Substitutions in a minibinder against CsgE

The target is curli production assembly/transport component CsgE from Aliidiomarina.

Target sequence: MFTGRRSPAKWLFILFLLAPALIPGTASSQSSDIELSGLVLDRTITRFGKDFFFYYTSYWRDIPDTEGLTVVIHEQVYPQAGTRLWVEIEQETIFQTYFGRRHSDVKKVAEQAILISLDRVADLKARAVADSILQQLQ

Starting binder sequence: SEAVERVFSLIEKLAEGGKGKTIEEVEKEVREIVEENPEDAENILFGGLYYARAVKTLLQEAGEYTEEIIEAIDEFLQFAPEELLKIYEKRQ

Computed backbone of the complex, before any changes:
């Protein structure tokens, strides 16, 4: 519980070295949206799923630094229980939801998925930078 | 950019265990920075998001944190994507 101090100049110094590397999405050629960057694969079945895919993709394109990441949007229909929809980024499920026929706010569901996707993208990028910096400081 | 560096400084204050600012104060200041710099708002928020995530990772690997510090950073990690979504919605 009590951490005490943190003051160690070491980890503050690491943060100082970290900052320049974390400027996101330099405005290089965004149109370098070669198929490999920000790919979103549609495995949905239902109309809700197709609408979800549309909204999700429209938000996903605005996120910088997604080159090389692959998103897959899946559905499984359970005829008497509704539909499970889930989103994978780099083969890990980061979002899932269940909906029935009366689930009318597909845009809100896609927004929830994007919030979690942003966190996942940030996690992937931050780990790579932090690991690189920590190796340099041995 | 200076605005991004201001956000980094706020995140560092969270990582130092609350000397200075609560998470609520940090969120208000970040909103103000974004409003003052609308042309750079996405970079400010993405920079903050990436920095907060990296800070959390480094603190945990170094073992130099409290639960309160991690909780504050985790709240920032939820806050920043929500602010980004507001920007995307205004852009329509």
């Amino acid at each position: 519980m009590f951490t005490g101090r943190r003051s160690p100049a070491k980890w503050l110094f690491i943060l100082f070295l970290l900052a320049p590397a974390l400027i996101p999405g330099t405005a290089s050629s965004q149109s370098s949206d070669i198929e490999l960057s920000g790919l979103v694969l549609d495995r949905t079945i239902t109309r809700f799923g197709k609408d979800f895919f549309f909204y999700y993709t429209s938000y996903w394109r605005d996120i910088p630094d997604t080159e090389g990441l692959t998103v897959v949007i899946h559905e499984q229909v359970y005829p008497q229980a509704g539909t499970r929809l889930w989103v994978e980024i780099e083969q890990e499920t980061i979002f899932q939801t269940y909906f029935g026929r009366r689930h009318s706010d597909v845009k809100k569901v896609a927004e929830q998925a994007i919030l979690i996707s942003l966190d996942r993208v940030a996690d992937l990028k931050a780990r790579a930078v932090a690991d690189s910096i920590l190796q340099q400081l041995q | 950019s200076e605005a991004v560096e201001r956000v980094f400084s706020l995140i560092e204050k969270l990582a130092e265990g609350g000397k200075g600012k609560t998470i609520e104060e940090v969120e208000k200041e970040v909103r103000e920075i974004v409003e003052e710099n609308p042309e750079d708002a996405e970079n400010i928020l993405f920079g903050g998001l990436y920095y907060a995530r990296a800070v959390k990772t480094l603190l945990q690997e170094a073992g130099e944190y409290t639960e309160e510090i991690i909780e504050a950073i985790d709240e920032f990690l939820q806050f920043a994507p929500e602010e980004l979504l507001k920007i995307y919605e205004k852009r329509q």

All structures and binding effects described here are computed predictions, and none has been measured.

1. P81Q is expected to hurt. In binder helix 4, P81 rests against target L115 and L118. Glutamine gives up that packing for a hydrogen bond to the backbone of L115, and nearby binder L84 and L85 lose touch with target L118 and Y59, respectively. The polar bond apparently does not repay the lost nonpolar contact, and the starting design remains the current lead.

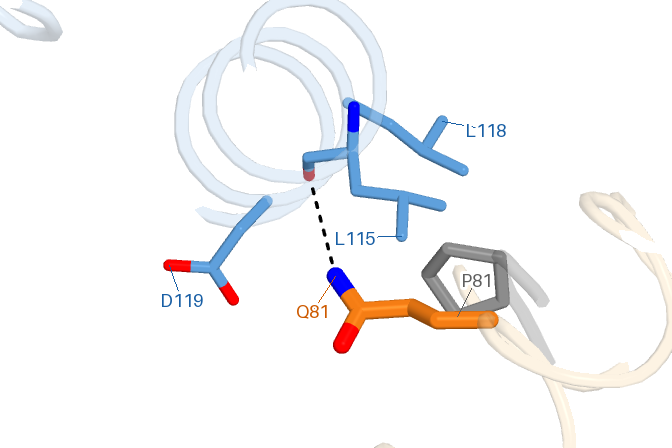
P81Q beside target L115, L118 and D119, with the old side chain in gray, the new one in orange and target residues in blue, as in all the close-ups. The close-ups each come from a single predicted structure, whose polar contacts are dashed; the text goes by what most predictions agree on, which may be fewer bonds.

2. A62L is computed to be favorable. The alanine, in binder helix 3, makes no lasting contact with the target, whereas leucine reaches target L134. Binder T57 also picks up target A130. A longer hydrophobic side chain probably helps by covering nonpolar surface that alanine left unused. This variant becomes the current lead.

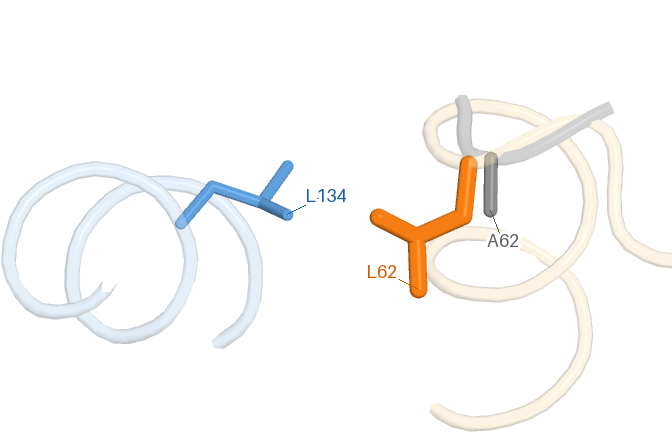
A62L with target L134.

3. R53K is predicted to be harmless, though no improvement. Binder R53, in helix 3, forms a salt bridge with target D119 and lies against A122, D123 and A126. Lysine pairs with both aspartates but lets go of A126. Either positive side chain seems to suit this acidic patch, and the current lead keeps arginine.

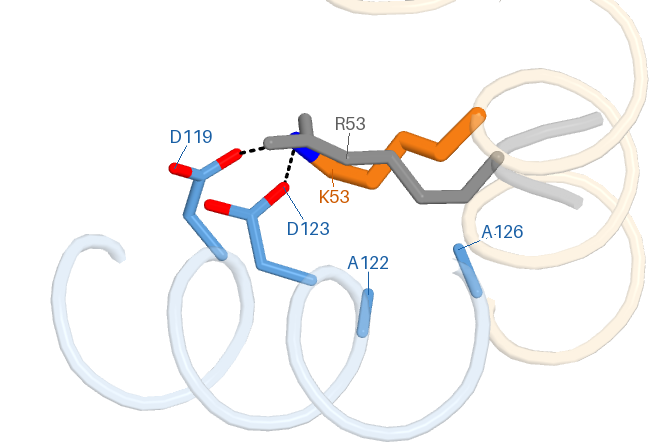
R53K among target D119, A122, D123 and A126.

4. G47E+Y50F is expected to help. Both positions are in binder helix 3, and residue 47 only grazes the target before and after. Y50 hydrogen-bonds to the backbone of target P64 and contacts P64, A122 and K125. Without the hydroxyl, and with the binder in a shifted pose, F50 sits against target L22, K125, A126 and V129. A purely nonpolar ring may suit these largely hydrophobic surroundings, but the effects of the two substitutions cannot be separated. Both enter the current lead.

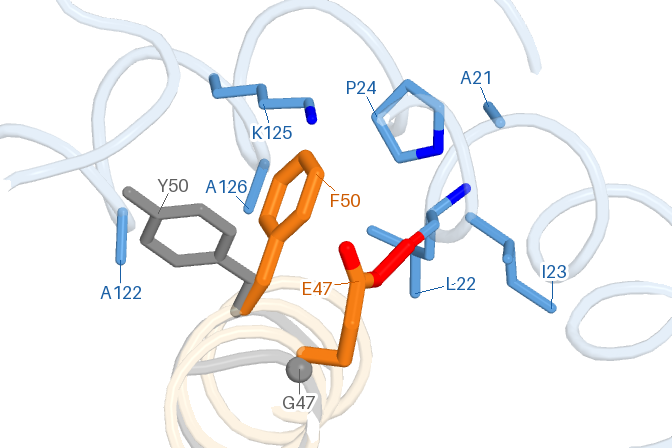
G47E+Y50F near target L22, P24, A122, K125 and A126.

5. For E47D+L59M, the computed effect is neutral. In binder helix 3, the shorter acid at 47 brushes target A21 instead of L22, and methionine at 59 loses the leucine's faint contact with target W11. Neither position does much in this pose, which probably explains the indifference. The current lead is unchanged.

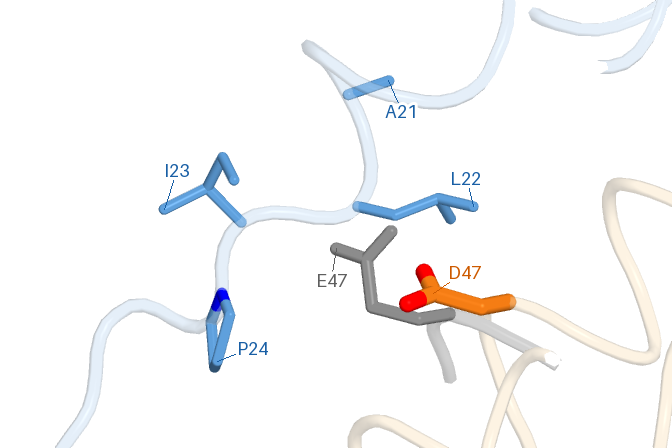
E47D near target A21, L22, I23 and P24.

6. L49Y+P81Q is predicted to be helpful. In binder helix 3, tyrosine preserves the leucine's contacts with target L118 and A122, and adds packing and a hydrogen bond to D119. Its ring and hydroxyl are well matched to a spot where nonpolar surface meets an acid. In helix 4, Q81 loses the proline's contact with target L118 but stays against L115 and hydrogen-bonds to its backbone. The pose shifts again.

P81Q alone was unfavorable in step 1, so it is tempting to credit the tyrosine, but the rest of the binder has changed since then and L49Y is not tested alone. The current lead takes both substitutions.

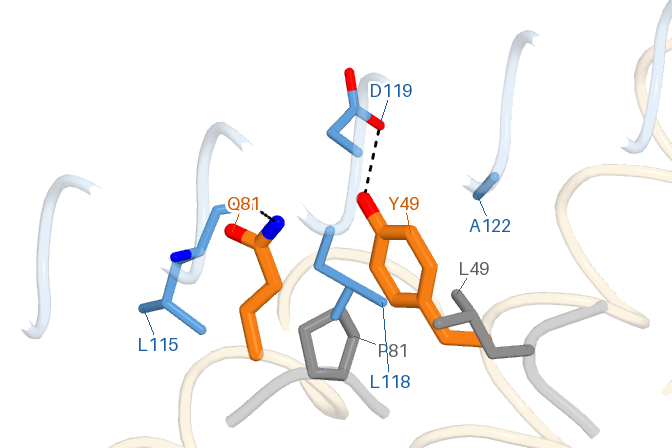
L49Y+P81Q with target L115, L118, D119 and A122.

7. F50L is expected to hurt badly. In the current lead's new pose, binder F50 nestles among target I63, P64, L118, V121, A122 and K125. Leucine no longer reaches I63 or K125, and binder Q81 loses its backbone hydrogen bond to the target. Being hydrophobic is evidently not enough here, and the site seems to need the breadth of an aromatic ring. F50 stays.

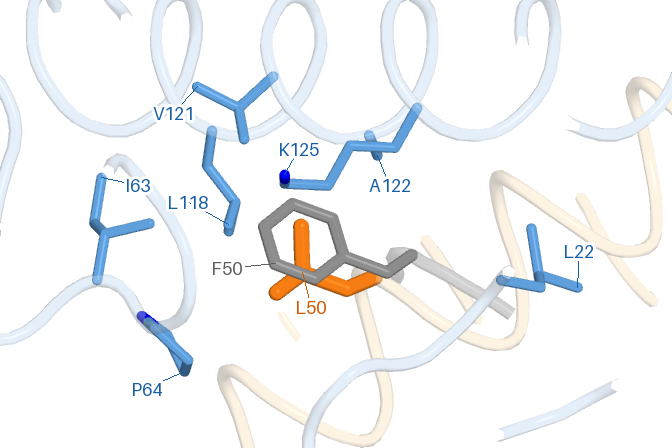
F50L surrounded by target I63, P64, L118, V121, A122 and K125.

8. E16I+E42Q is computed to make little difference. In binder helix 1, isoleucine still lies against target W11 but cannot make the glutamate's hydrogen bond to it. In helix 3, glutamine turns a close approach of like charges with target D62 into a hydrogen bond. A loss and a gain may cancel, or both may be minor. Neither substitution is kept.

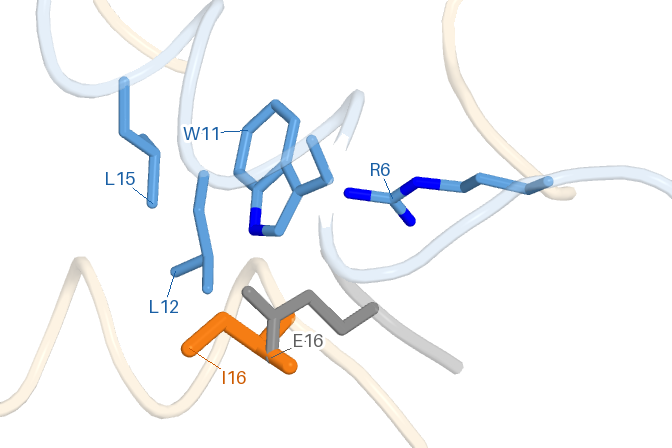
E16I near target R6, W11, L12 and L15.

9. With E12A+L85Q, the change is predicted to be harmless but brings no gain. Shortening residue 12 in binder helix 1 leaves only a trace of its contact with target L15. In helix 4, Q85 holds on to target L115 and loses the leucine's contact with E111. These small losses appear affordable, and the current lead stands.

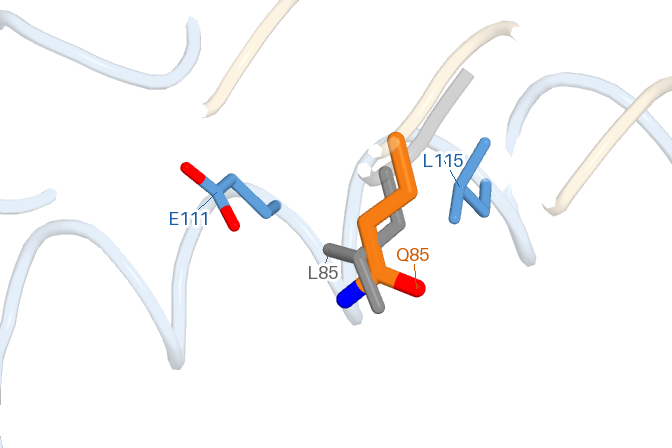
L85Q beside target E111 and L115.

10. E47Q+E89R is expected neither to help nor to hurt. Glutamine at 47 removes a negative charge of binder helix 3 from the vicinity of target D65. In helix 4, E89 forms a salt bridge with target K108 but sits near the like-charged E111, while arginine pairs with E111 instead. With both charges on offer, the reversal may simply exchange partners, although the contacts do not show why easing the repulsions earns nothing. The pair is not carried forward.

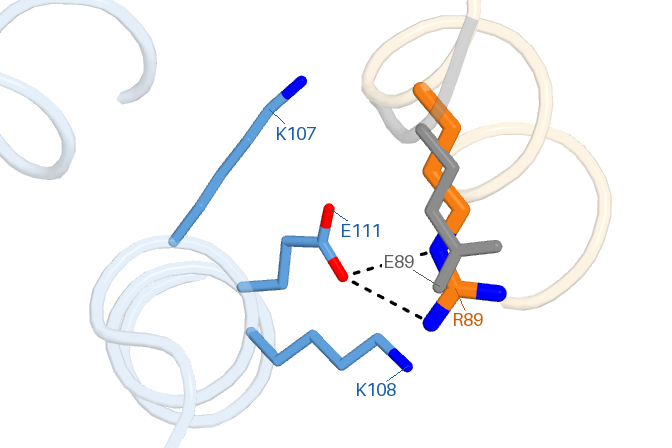
E89R with target K107, K108 and E111.

11. A54L+Y88Q is computed to be unfavorable. In binder helix 3, A54 fits against target L22 and A126, while the bulkier leucine meets K125 and A126. In helix 4, Y88 spreads over target Y59, E111 and I114 and has a backbone hydrogen bond with K107, but glutamine retains only E111. The pose shifts, and binder F46 comes off target P64. Crowding at 54, loss of the ring at 88, or both could be responsible. The current lead keeps A54 and Y88.

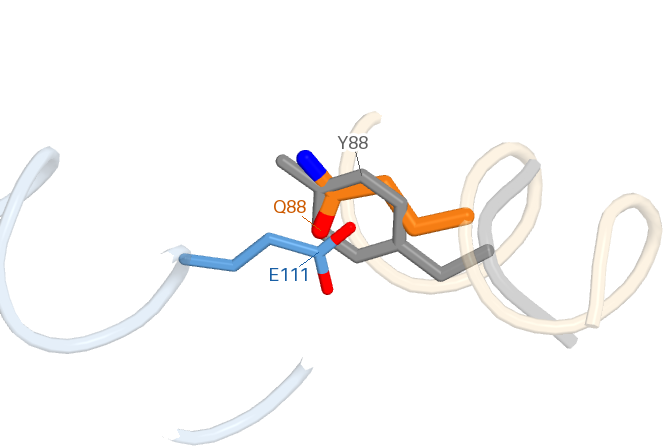
Y88Q beside target E111, with the old binder laid onto the new pose.

12. E12Y+I69T is predicted to leave binding much as it is. Tyrosine in binder helix 1 finds no steady partner to replace the glutamate's contact with target L15, and threonine in helix 4 drops the isoleucine's glancing contact with target R6. Both positions look peripheral, and a large side chain offers little if it does not settle on the target. The current lead is retained.

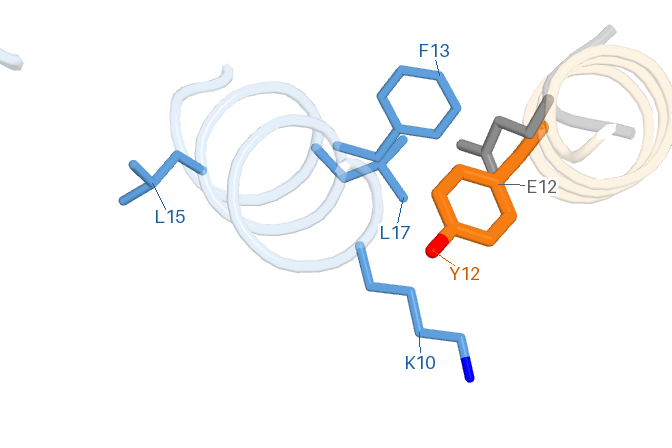
E12Y near target K10, F13, L15 and L17.

13. E12R+E61F also comes out as neutral in the predictions. Binder R12 leaves target L15 and only skims L17. In helix 3, E61 forms a salt bridge with target R127 and leans on L134. Phenylalanine gives up the bridge but keeps L134, while the pose shifts and binder L62 loses its own contact with that leucine. The ring may make up for these losses, but the current lead stays as it is.

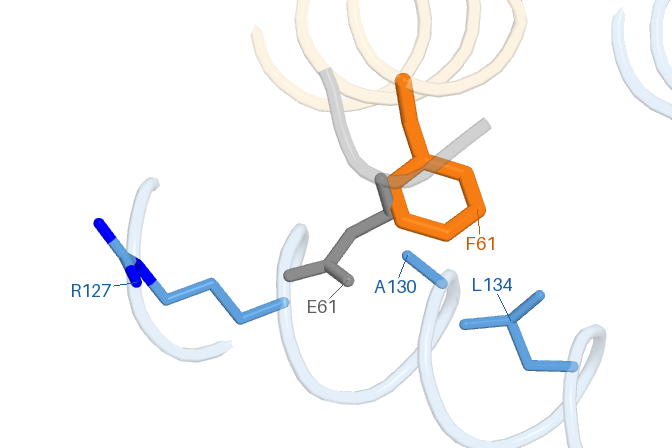
E61F with target R127, A130 and L134.

14. E61L is predicted to be very harmful. Binder L61 lies against target R127, with no means of pairing with its charge, and no longer touches L134. Because the variant with phenylalanine tolerated losing the salt bridge, the missing L134 contact is the likelier cause, though it hardly accounts for so large a drop. E61 is kept.

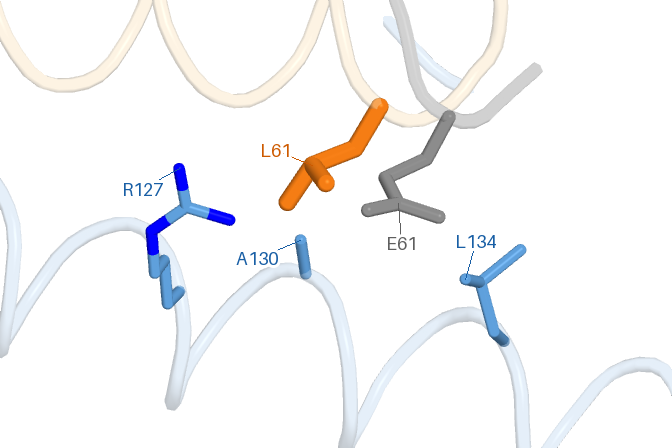
E61L with target R127, A130 and L134.

15. A15S+E61Q is expected to have no real effect. In binder helix 1, serine loses the alanine's contact with target W11 and its backbone hydrogen bond with R6. Binder Q61 forgoes the salt bridge to target R127 but remains against L134. This supports the inference that reaching L134 matters more at position 61 than carrying a charge. The current lead does not change.

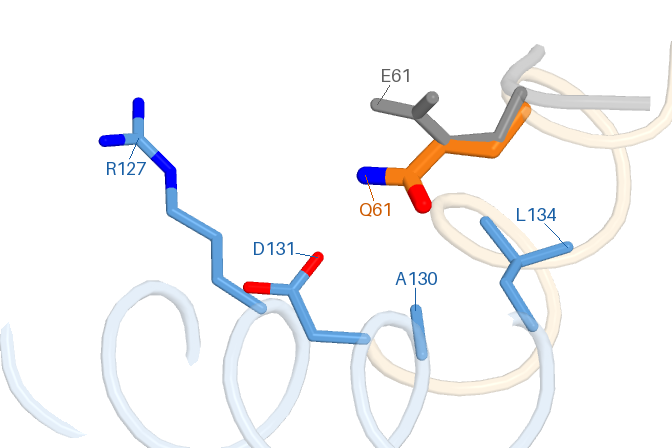
E61Q among target R127, A130, D131 and L134.

16. F50R is computed to be strongly unfavorable. Binder R50 gains a salt bridge to target D65, along with packing and a hydrogen bond to the backbone at L22. Of the phenylalanine's partners on the target, however, only A122 remains. Binder Q81 and Y88 also lose their hydrogen bonds involving backbone. As in step 7, the likely problem is a nonpolar site left underfilled, and the new polar contacts do not compensate. The current lead keeps F50.

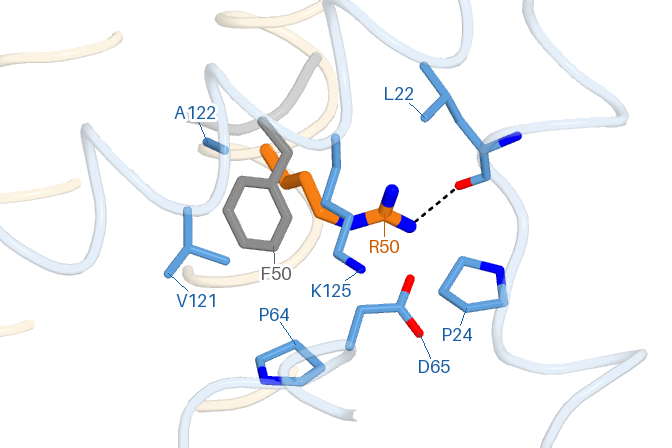
F50R near target L22, P24, P64, D65, V121, A122 and K125.

17. Y49K+Y88V is expected to hurt severely. The variant cannot be placed on the target with confidence, so its contacts are unknown. It removes the helix 3 tyrosine that covers target L118, D119 and A122, and the helix 4 tyrosine that covers target Y59, E111 and I114. A flexible lysine and a short valine would be poor replacements for these broad rings, but the blame cannot be divided between them. Both tyrosines stay.

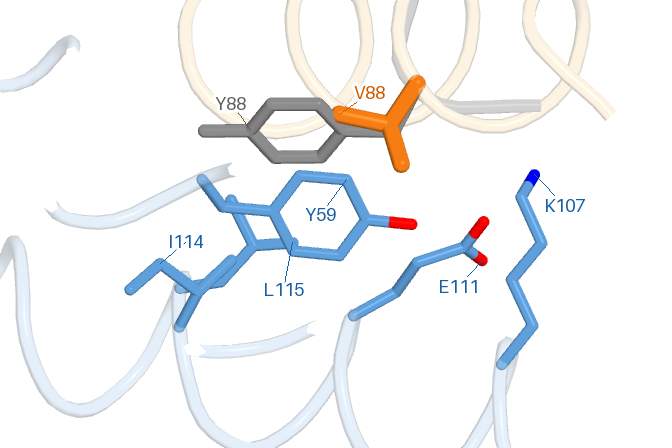
Y88V near target Y59, K107, E111, I114 and L115, with the variant laid onto the earlier design's pose.

18. R53E+E64D is predicted to be highly harmful, and again no reliable binding arrangement emerges. Glutamate at binder position 53 would face target D119 and D123 with a like charge, whereas the positive lysine of step 3 was accepted. Binder E64, in a loop, forms salt bridges with target R6 and K10, which a shorter aspartate might struggle to reach. Charge reversal is the more obvious suspect, though it is not isolated here. The current lead is kept.

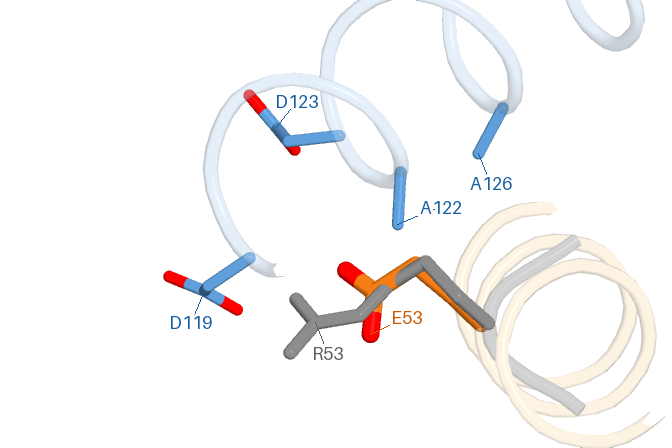
R53E with target D119, A122, D123 and A126.

The best design overall is the lead from step 6, which carries G47E+L49Y+Y50F+A62L+P81Q. It is predicted to bind far better than the starting design, and its interface is modelled with confidence.

Final binder sequence: SEAVERVFSLIEKLAEGGKGKTIEEVEKEVREIVEENPEDAENILFEGYFYARAVKTLLQELGEYTEEIIEAIDEFLQFAQEELLKIYEKRQ

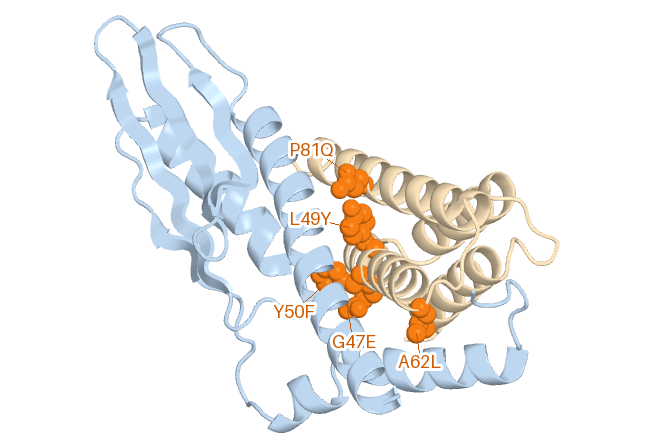
The whole final complex, with the target in pale blue, the binder in pale orange and the side chains that differ from the start as orange spheres.

Against this target, the predictions favor an interface built on aromatic side chains in binder helix 3. Phenylalanine at 50 fills the site between target I63 and P64 and the helical stretch from L118 to K125, flanked by binder F46 and by Y49, which combines packing with a hydrogen bond to target D119. Position 53 suits arginine or lysine opposite target D119 and D123. Farther along, the predictions favor leucine at 62 and a side chain at 61 that reaches target L134. Binder Y88, over target Y59 and I114, and the small A54 appear worth preserving, although the evidence comes from paired substitutions. Glutamine at 81 is supported only in combination with Y49.

Binder positions 12, 15, 16, 42, 47, 59, 69, 85 and 89 tolerate the replacements tried, with no predicted gain beyond the pair that included G47E. The clearest substitutions to avoid are leucine or arginine at 50 and leucine at 61. The predictions also disfavor giving up both tyrosines at 49 and 88, and an acid at 53 combined with a shorter one at 64. In general, they favor keeping the target's nonpolar surface covered over trading that coverage for a new hydrogen bond or salt bridge.